# Side-chain substitutions in a minibinder against a bacterial NifU family protein

The target is a bacterial NifU family protein.

Target sequence: MEPEISVDTLPTPNPDALMFKVGEPFVARGTFEFTSPESAADSALPRRLFSLAGVRQVLVTSRFVTVNKVSETSWPELVPSIKALIREHLASGEPAVSLVESVESLDTSSPLAAQISRLIDEEIRPAVAQDGGDVQFVGLTPESVVQIRLIGSCSSCPSSTATLAFGIERMITEEFPDVSGVIQV

Starting binder sequence: QRFSYSRMSDDEIERLMERQLEQMRRAYPPELFEQALERFENGELHVFPPPRRLRGRLRRLFARFRRRR

Predicted complex (target, then binder):
């Protein structure tokens, strides 16, 4: 009889989001966002998680899964079920994600946008992942404003969103003084 | 609407972090909130460490949340 896999629960900056980690990767690489049961229909792990009432969003990465809940549902109601479903998934041997592309930068149209994209991929995304989320570089405006989309842990909470965006903006503007600001789109 | 976060005053930054901590305290079971607070103090729960000039103010803020538990 094999020992049951330990599923660690970790907090995020969003009170309606928790991060779940296990001792093996969920996917080989990439970040995969699911915002509805329909979007998750072909992906075994998020499909299982969306069977629980109150799950609003699932983010799957190699190192963790983040679950966002609706405000009305409490964590004591969800956490044991989420852990059980993660264990069932790991025991099944099925791929966690199928037929969905990883989150990618959307704008590499100029030398500055390409440099910003590299900073985001190399420095910012790893830091955001520690908070149970991810960030997508959407684009650079003609006014030199960087457009981002926060994914996972902070996408639905204004206070958490502002706190993370502040840190991201500071890092980008320190590296690229010509960038006039960062906005979430 | 375009918005620049780097123009926030030190007081605005502190109030934003206080609001975030209060929301987490209300939503998380006590054990998870303690974990979250520790990660905030170690710079592990948000993208970047706060400005160095605010470290003392934020350390005092974190201490208030430990006492209010």
């Amino acid at each position: 009889m094999e020992p049951e896999i330990s599923v660690d629960t970790l907090p995020t900056p969003n009170p309606d989001a928790l991060m779940f980690k296990v001792g093996e990767p969920f996917v080989a690489r990439g970040t995969f966002e699911f915002t509805s049961p329909e979007s998750a229909a072909d992906s075994a792990l998020p499909r299982r998680l969306f069977s629980l009432a109150g799950v609003r969003q699932v983010l799957v990465t190699s190192r963790f899964v983040t679950v966002n809940k609706v405000s009305e549902t409490s964590w004591p109601e969800l956490v044991p079920s989420i852990k059980a479903l993660i264990r069932e998934h790991l025991a099944s041997g099925e791929p966690a994600v199928s037929l969905v592309e990883s989150v990618e930068s959307l704008d590499t149209s100029s030398p500055l946008a390409a440099q910003i994209s590299r900073l985001i991929d190399e420095e910012i995304r790893p830091a955001v992942a520690q908070d149970g989320g991810d960030v997508q570089f959407v684009g650079l405006t003609p006014e030199s404003v960087v457009q981002i989309r926060l994914i996972g842990s902070c996408s639905s909470c204004p206070s958490s969103t502002a706190t993370l965006a502040f840190g991201i903006e500071r890092m980008i503007t320190e590296e690229f003084p010509d960038v006039s600001g960062v906005i979430q789109v | 609407q375009r918005f620049s976060y780097s123009r926030m005053s030190d007081d605005e930054i502190e109030r934003l972090m206080e609001r975030q901590l209060e929301q987490m305290r209300r939503a998380y079971p006590p054990e998870l909130f303690e974990q979250a607070l520790e990660r905030f103090e170690n710079g592990e729960l948000h993208v970047f460490p706060p400005p160095r000039r605010l470290r003392g103010r934020l350390r005092r803020l974190f201490a208030r949340f430990r006492r209010r538990r």

All structures and outcomes here are computed predictions, and none has been tested by experiment.

## 1. Candidate R39V/F48W

In the starting design, the first parent, Arg39 of the second helix hydrogen-bonds to the backbone of target Pro11 and Gln130. The binder's loop residue Phe48 rests against target Gly167, Ile168 and Met171.

The candidate comes out behind in the prediction and is dropped. It cannot be placed reliably on the target. Valine lacks arginine's hydrogen-bond donors and tryptophan may crowd the target helix, but their effects cannot be separated.

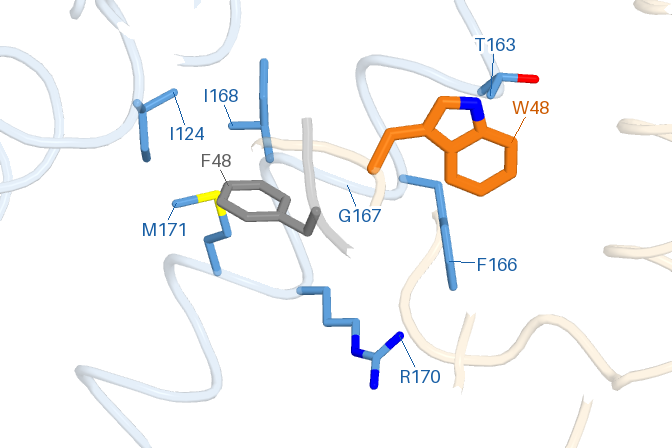
F48W near target Phe166, Gly167, Ile168 and Met171, with the old side chain gray, the new one orange and target residues blue. Throughout, dashed lines are the polar contacts of just the one model drawn; the text goes by what most predictions agree on, which may be fewer bonds.

## 2. Candidate I13M/Q23A

Both substitutions lie in the binder's first helix, where Ile13 contacts target Phe166 and Gln23 grazes target Pro15, Cys157 and Ser159.

The prediction is about level, so the parent stays. Met13 finds no stable partner, and Ala23 only brushes target Pro15. Elsewhere, new packing by binder Phe3 may offset lost hydrogen bonds.

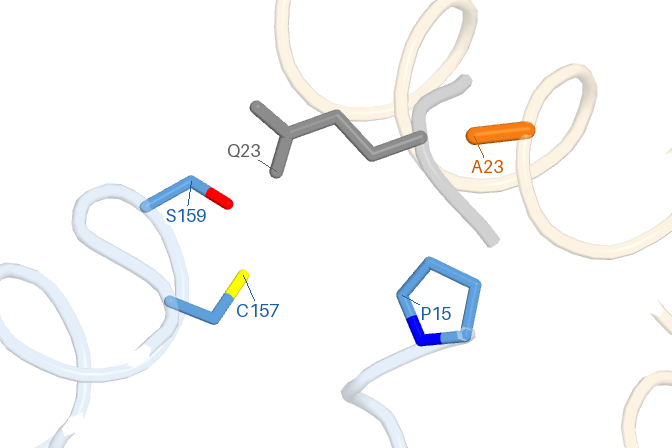
Q23A with target Pro15, Cys157 and Ser159.

## 3. Candidate A27G

Binder Ala27, at the end of the first helix, lies against target Pro15.

This candidate outperforms the parent in silico by a wide margin and replaces it. Gly27 hardly reaches the proline, while binder Gln20 gains packing with target Pro13 and a hydrogen bond to the backbone of target Ser160. Removing the methyl group may let the helix settle more favorably, although the contacts scarcely explain so large a gain.

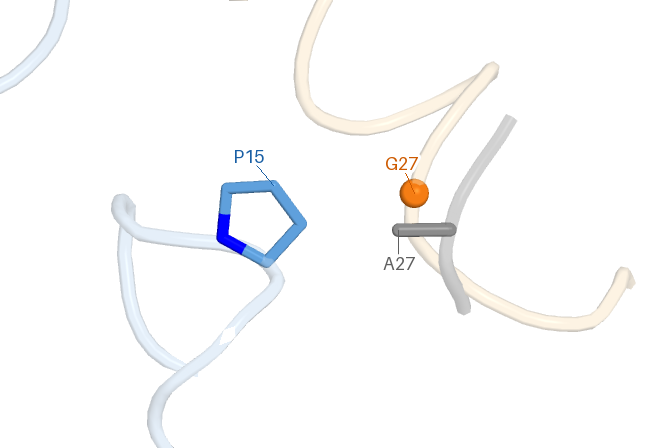
A27G beside target Pro15.

## 4. Candidate P29G/R39M

Pro29, in the loop after the binder's first helix, contacts target Pro76. Binder Arg39 lies against target Pro11, retaining its bonds to that residue's backbone and Gln130's.

The pair is inferior by the score and is discarded. Gly29 loses its hold on the target, while Met39 meets target Leu10 and Pro11 without hydrogen bonding. A looser loop, the lost bonds or both could be responsible.

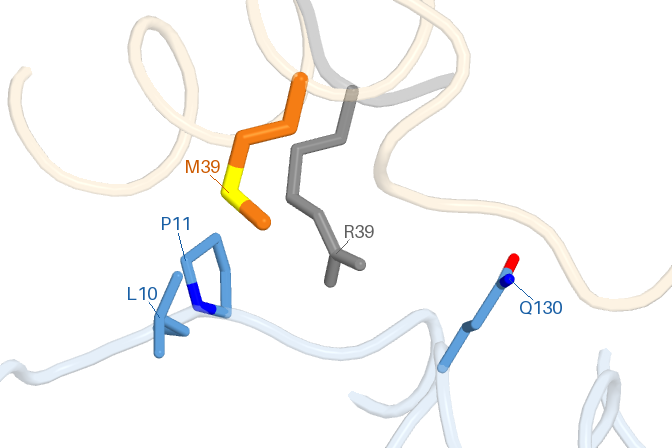
R39M with target Leu10, Pro11 and Gln130.

## 5. Candidate M17V/L45F

Met17, in the binder's first helix, has no lasting target contact. Leu45, in the loop after the second helix, touches target Pro13.

The candidate comes out ahead in the prediction and becomes the parent. Val17 also stays off the interface, whereas Phe45 spans target Thr12, Pro13 and Asp131. Binder Gln20 adds hydrogen bonds to target Ser159 and Ser160. The ring's broader coverage is a plausible cause, though an indirect effect of Val17 remains possible.

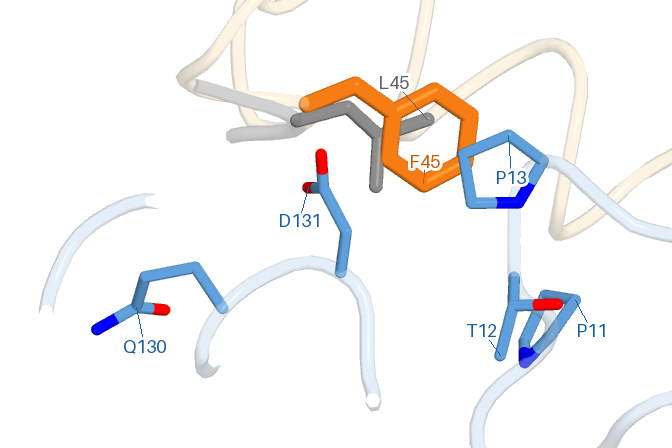
L45F with target Thr12, Pro13 and Asp131.

## 6. Candidate M24T/F45L

Met24, in the binder's first helix, contacts target Pro13, which binder Phe45 also covers, along with target Thr12 and Asp131.

In silico, the candidate underperforms severely and is rejected. No dependable binding arrangement emerges. Because earlier parents tolerated Leu45, suspicion falls on the short, helix-disfavoring Thr24, or on shrinking both side chains around the same proline.

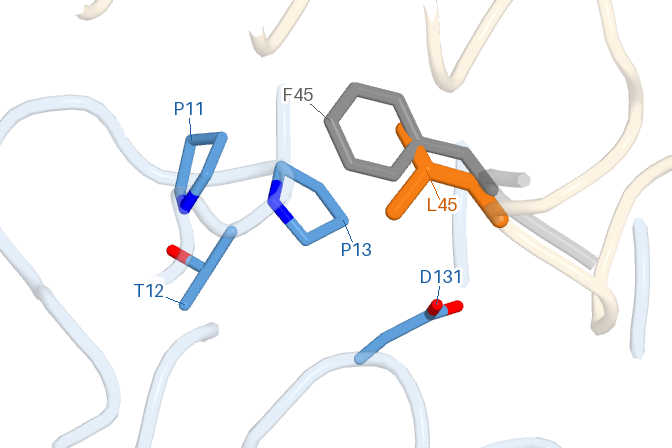
F45L near target Pro11, Thr12, Pro13 and Asp131.

## 7. Candidate F45D/H46M

Next to Phe45 and its contacts with target Thr12, Pro13 and Asp131, binder His46 lies against target Ala127 and Gln130. Its backbone hydrogen-bonds to target Asp131.

This pair falls far behind in the prediction, leaving the parent in place. Asp45 brings a negative charge close to target Asp131, which Met46 merely skims. Repulsion, lost ring packing and the missing backbone bond may all contribute.

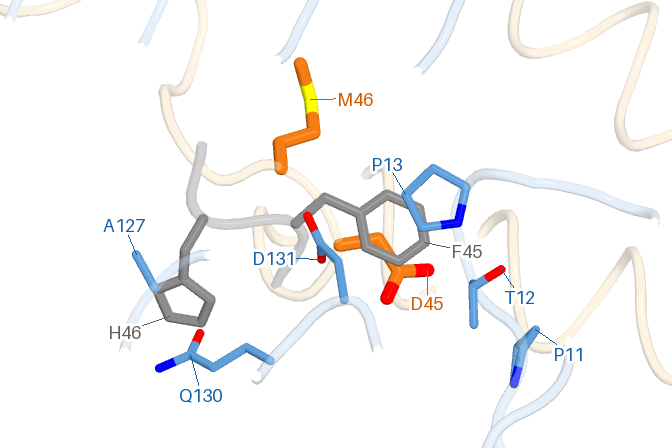
F45D/H46M with target Thr12, Pro13, Ala127, Gln130 and Asp131.

## 8. Candidate Y28L

Tyr28, just beyond the binder's first helix, nestles among target Pro11, Pro15, Leu18 and Trp75. It hydrogen-bonds to the backbone of target Thr12, Asn14 and Ala17.

By the score, leucine is inferior and is not retained. It keeps only the contact with target Pro15, and binder Leu32 shifts from target Trp75 to Thr9. The pocket appears to favor a ring that fills it and a hydroxyl that reaches its backbone.

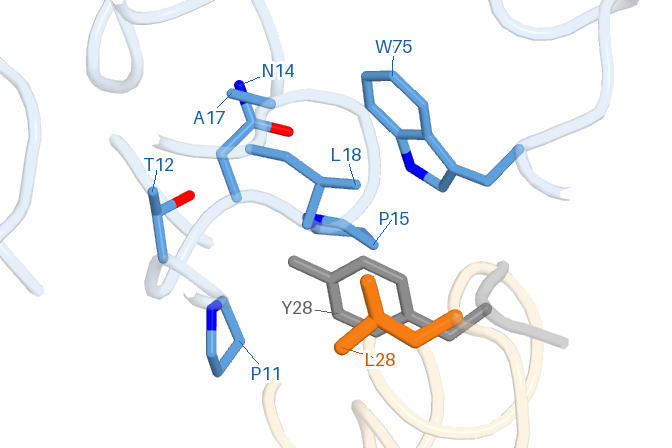
Y28L with target Pro11, Thr12, Asn14, Pro15, Ala17, Leu18 and Trp75.

## 9. Candidate F3W/Y28L

Phe3, in the binder's short strand, touches target Ala165 and Gln184 and pairs backbone to backbone with target Val182. Binder Tyr28 occupies the pocket just described.

The candidate roughly ties with the parent in silico and is not adopted. Leu28 again contacts only target Pro15. Trp3 preserves the original contacts and extends to target Ile148, Leu150, Ile168 and Glu169. Since Y28L alone loses ground on this same parent, tryptophan probably compensates by burying more nonpolar surface.

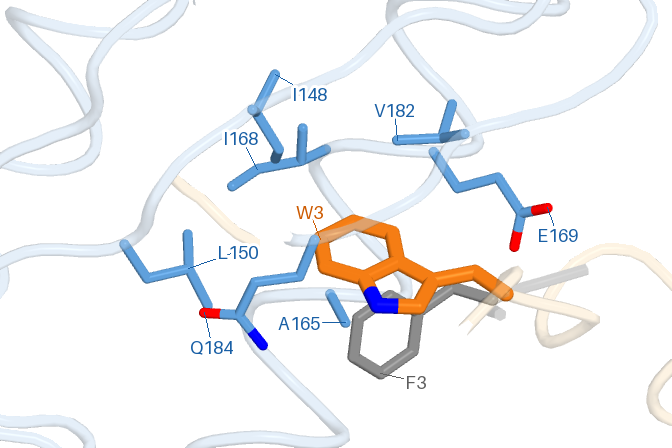
F3W with target Ile148, Leu150, Ala165, Ile168, Glu169, Val182 and Gln184.

## 10. Candidate V47G

The binder's loop residue Val47 sits against target Val128, Asp131 and Leu164.

The score is essentially unchanged, and the parent stands. Gly47 gives up this packing but forms a backbone hydrogen bond to target Asp131, while binder Phe48 moves from target Thr163 to Gly167 and Ile168. These adjustments may make up for the missing side chain.

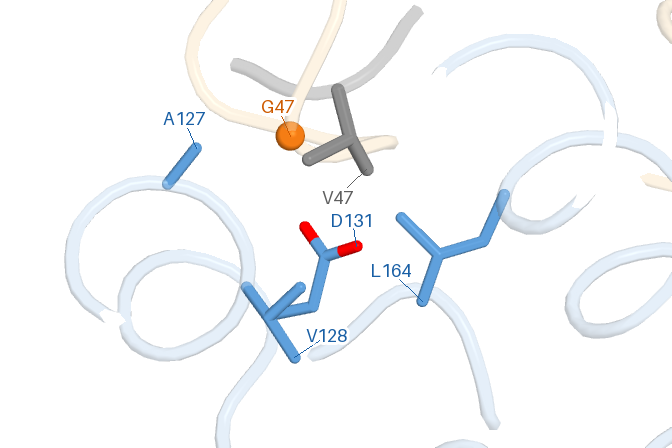
V47G with target Ala127, Val128, Asp131 and Leu164.

## 11. Candidate Y5R

Tyr5, following the binder's strand, covers target Ala162, Ala165 and Phe166, and its backbone bonds to target Glu169.

Neither design leads clearly in the prediction, so tyrosine remains. Arg5 makes only glancing contact with target Glu169 and Ser180, with no salt bridge evident. The contacts do not explain why losing the ring costs so little.

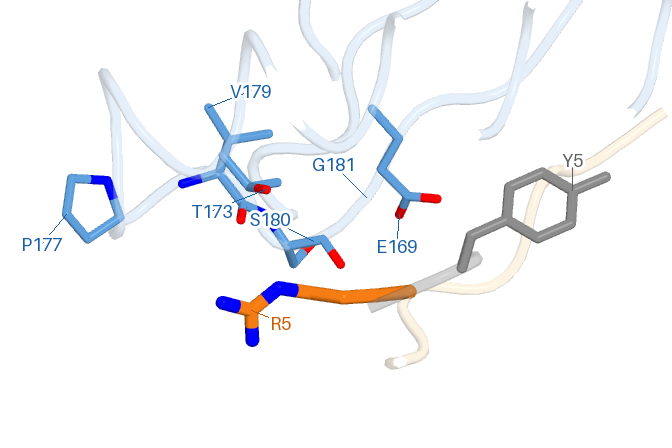
Y5R near target Glu169 and Ser180, with the old binder overlaid on the new pose.

## 12. Candidate Q23R/E44K

Binder Gln23 lightly touches target Pro15, Cys157, Ser159 and Ser160. The binder's loop residue Glu44 similarly skirts target Gln130 and Asp131.

The pair performs on a par with the parent in silico and is set aside. Arg23 rests against target Pro15 and Cys157, while Lys44 stays at the fringe of target Asp131. Both positions seem too peripheral for these charge changes to matter much.

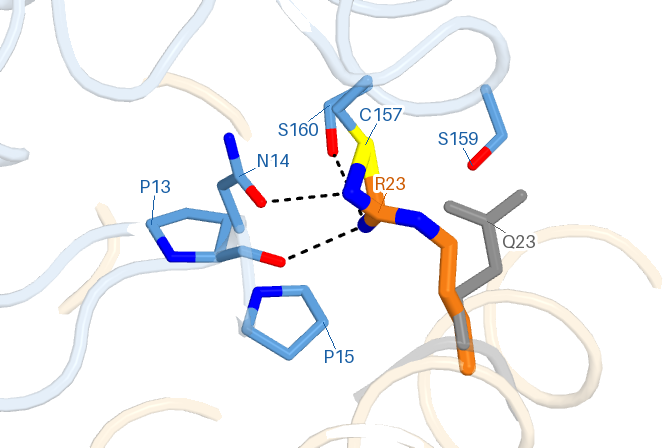
Q23R with target Pro15, Cys157, Ser159 and Ser160.

## 13. Candidate R39D

Binder Arg39 still leans on target Pro11 and donates hydrogen bonds to the backbone of target Pro11 and Gln130.

Aspartate is markedly inferior by the score and is rejected. The model finds no trustworthy placement for the binder. A short, negative side chain cannot donate to backbone carbonyls and may repel them. This lone substitution suggests that losing arginine also contributes to the setbacks of candidates 1 and 4.

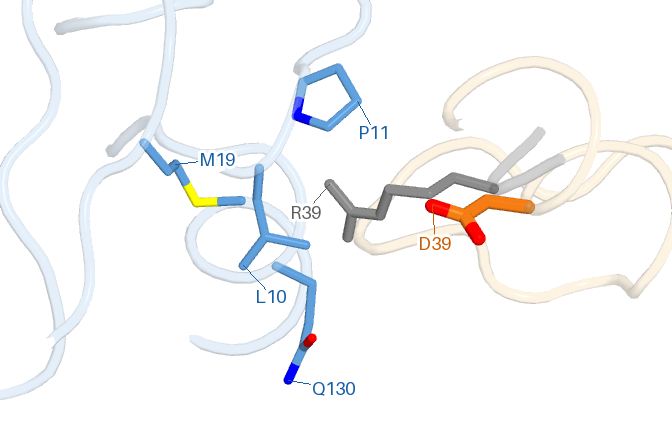
R39D near target Leu10, Pro11, Met19 and Gln130, with the variant overlaid on the earlier design's pose.

## 14. Candidate F40Y/H46R

Phe40, in the binder's second helix, makes no persistent target contact. Binder His46 touches target Ala127 and Gln130 and bonds through its backbone to target Asp131.

The candidate outperforms the parent in silico, and both substitutions are carried forward. Tyr40 remains off the interface. Arg46 preserves histidine's contacts and adds a hydrogen bond to target Gln130, and its positive charge should suit the neighboring aspartate. Arginine is the likelier contributor, but it is not tested alone.

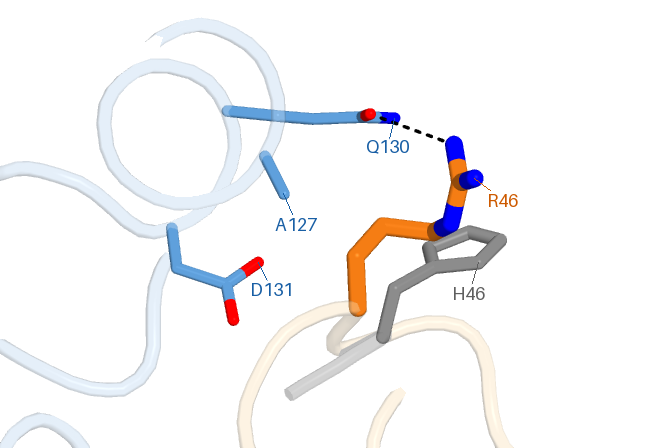
H46R with target Ala127, Gln130 and Asp131.

## 15. Candidate F3Y/R39N

Binder Phe3 now contacts target Ala165, Phe166 and Glu169 while pairing with target Val182. Binder Arg39 lies along target Leu10 and Pro11, bonding to the proline's backbone.

The prediction puts this pair behind, and the parent is kept. Tyr3 maintains the backbone pairing and touches target Ala162, Ala165 and Phe166, whereas Asn39 scarcely reaches target Pro11. Asparagine's shorter reach fits the other results at position 39, though tyrosine may share the cost.

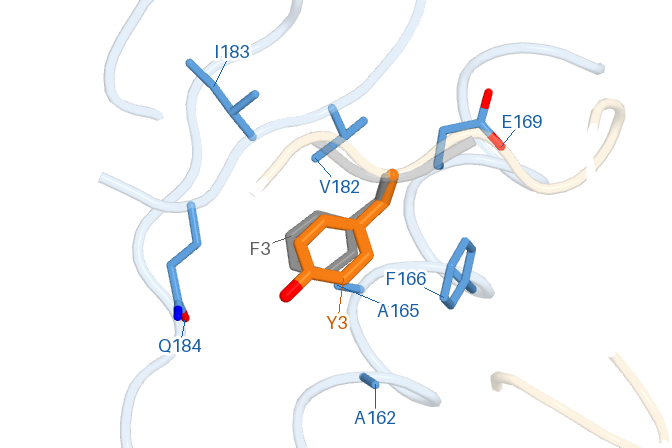
F3Y with target Ala162, Ala165, Phe166, Glu169 and Val182.

## The resulting design and the target's preferences

Candidate 14 is the best design overall. It carries M17V, A27G, F40Y, L45F and H46R, and comes out far ahead of the start, with a confidently predicted interface.

Final binder sequence: QRFSYSRMSDDEIERLVERQLEQMRRGYPPELFEQALERYENGEFRVFPPPRRLRGRLRRLFARFRRRR

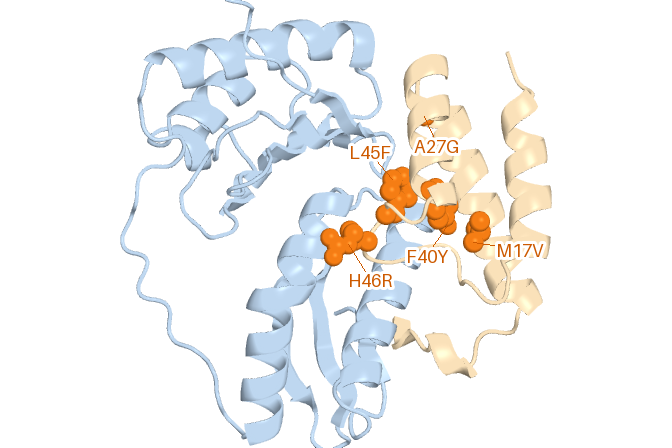
The whole final complex, with the target pale blue, the binder pale orange and side chains that differ from the start as orange spheres.

The predictions favor a binder that grips the target's proline-rich stretch from Pro11 to Pro15. Binder position 28 suits tyrosine, which combines ring packing with bonds to the target backbone, and position 39 suits arginine, a long hydrogen-bond donor. Glycine is preferred to alanine at binder position 27. Binder Gln20 links this stretch to target Ser160 and Thr163, although it is never varied.

Around target Pro13, Gln130 and Asp131, the models favor large nonpolar side chains at binder positions 24 and 45 and arginine at 46, on evidence from paired substitutions. Binder position 3 accommodates an aromatic ring beside its backbone pairing with target Val182, and tryptophan is promising there. Binder positions 5, 13, 23, 44 and 47 tolerate the changes tried.

The predictions argue against replacing binder Tyr28 or Arg39, shrinking binder positions 24 and 45 together, and placing an acidic side chain at binder position 39 or close to target Asp131.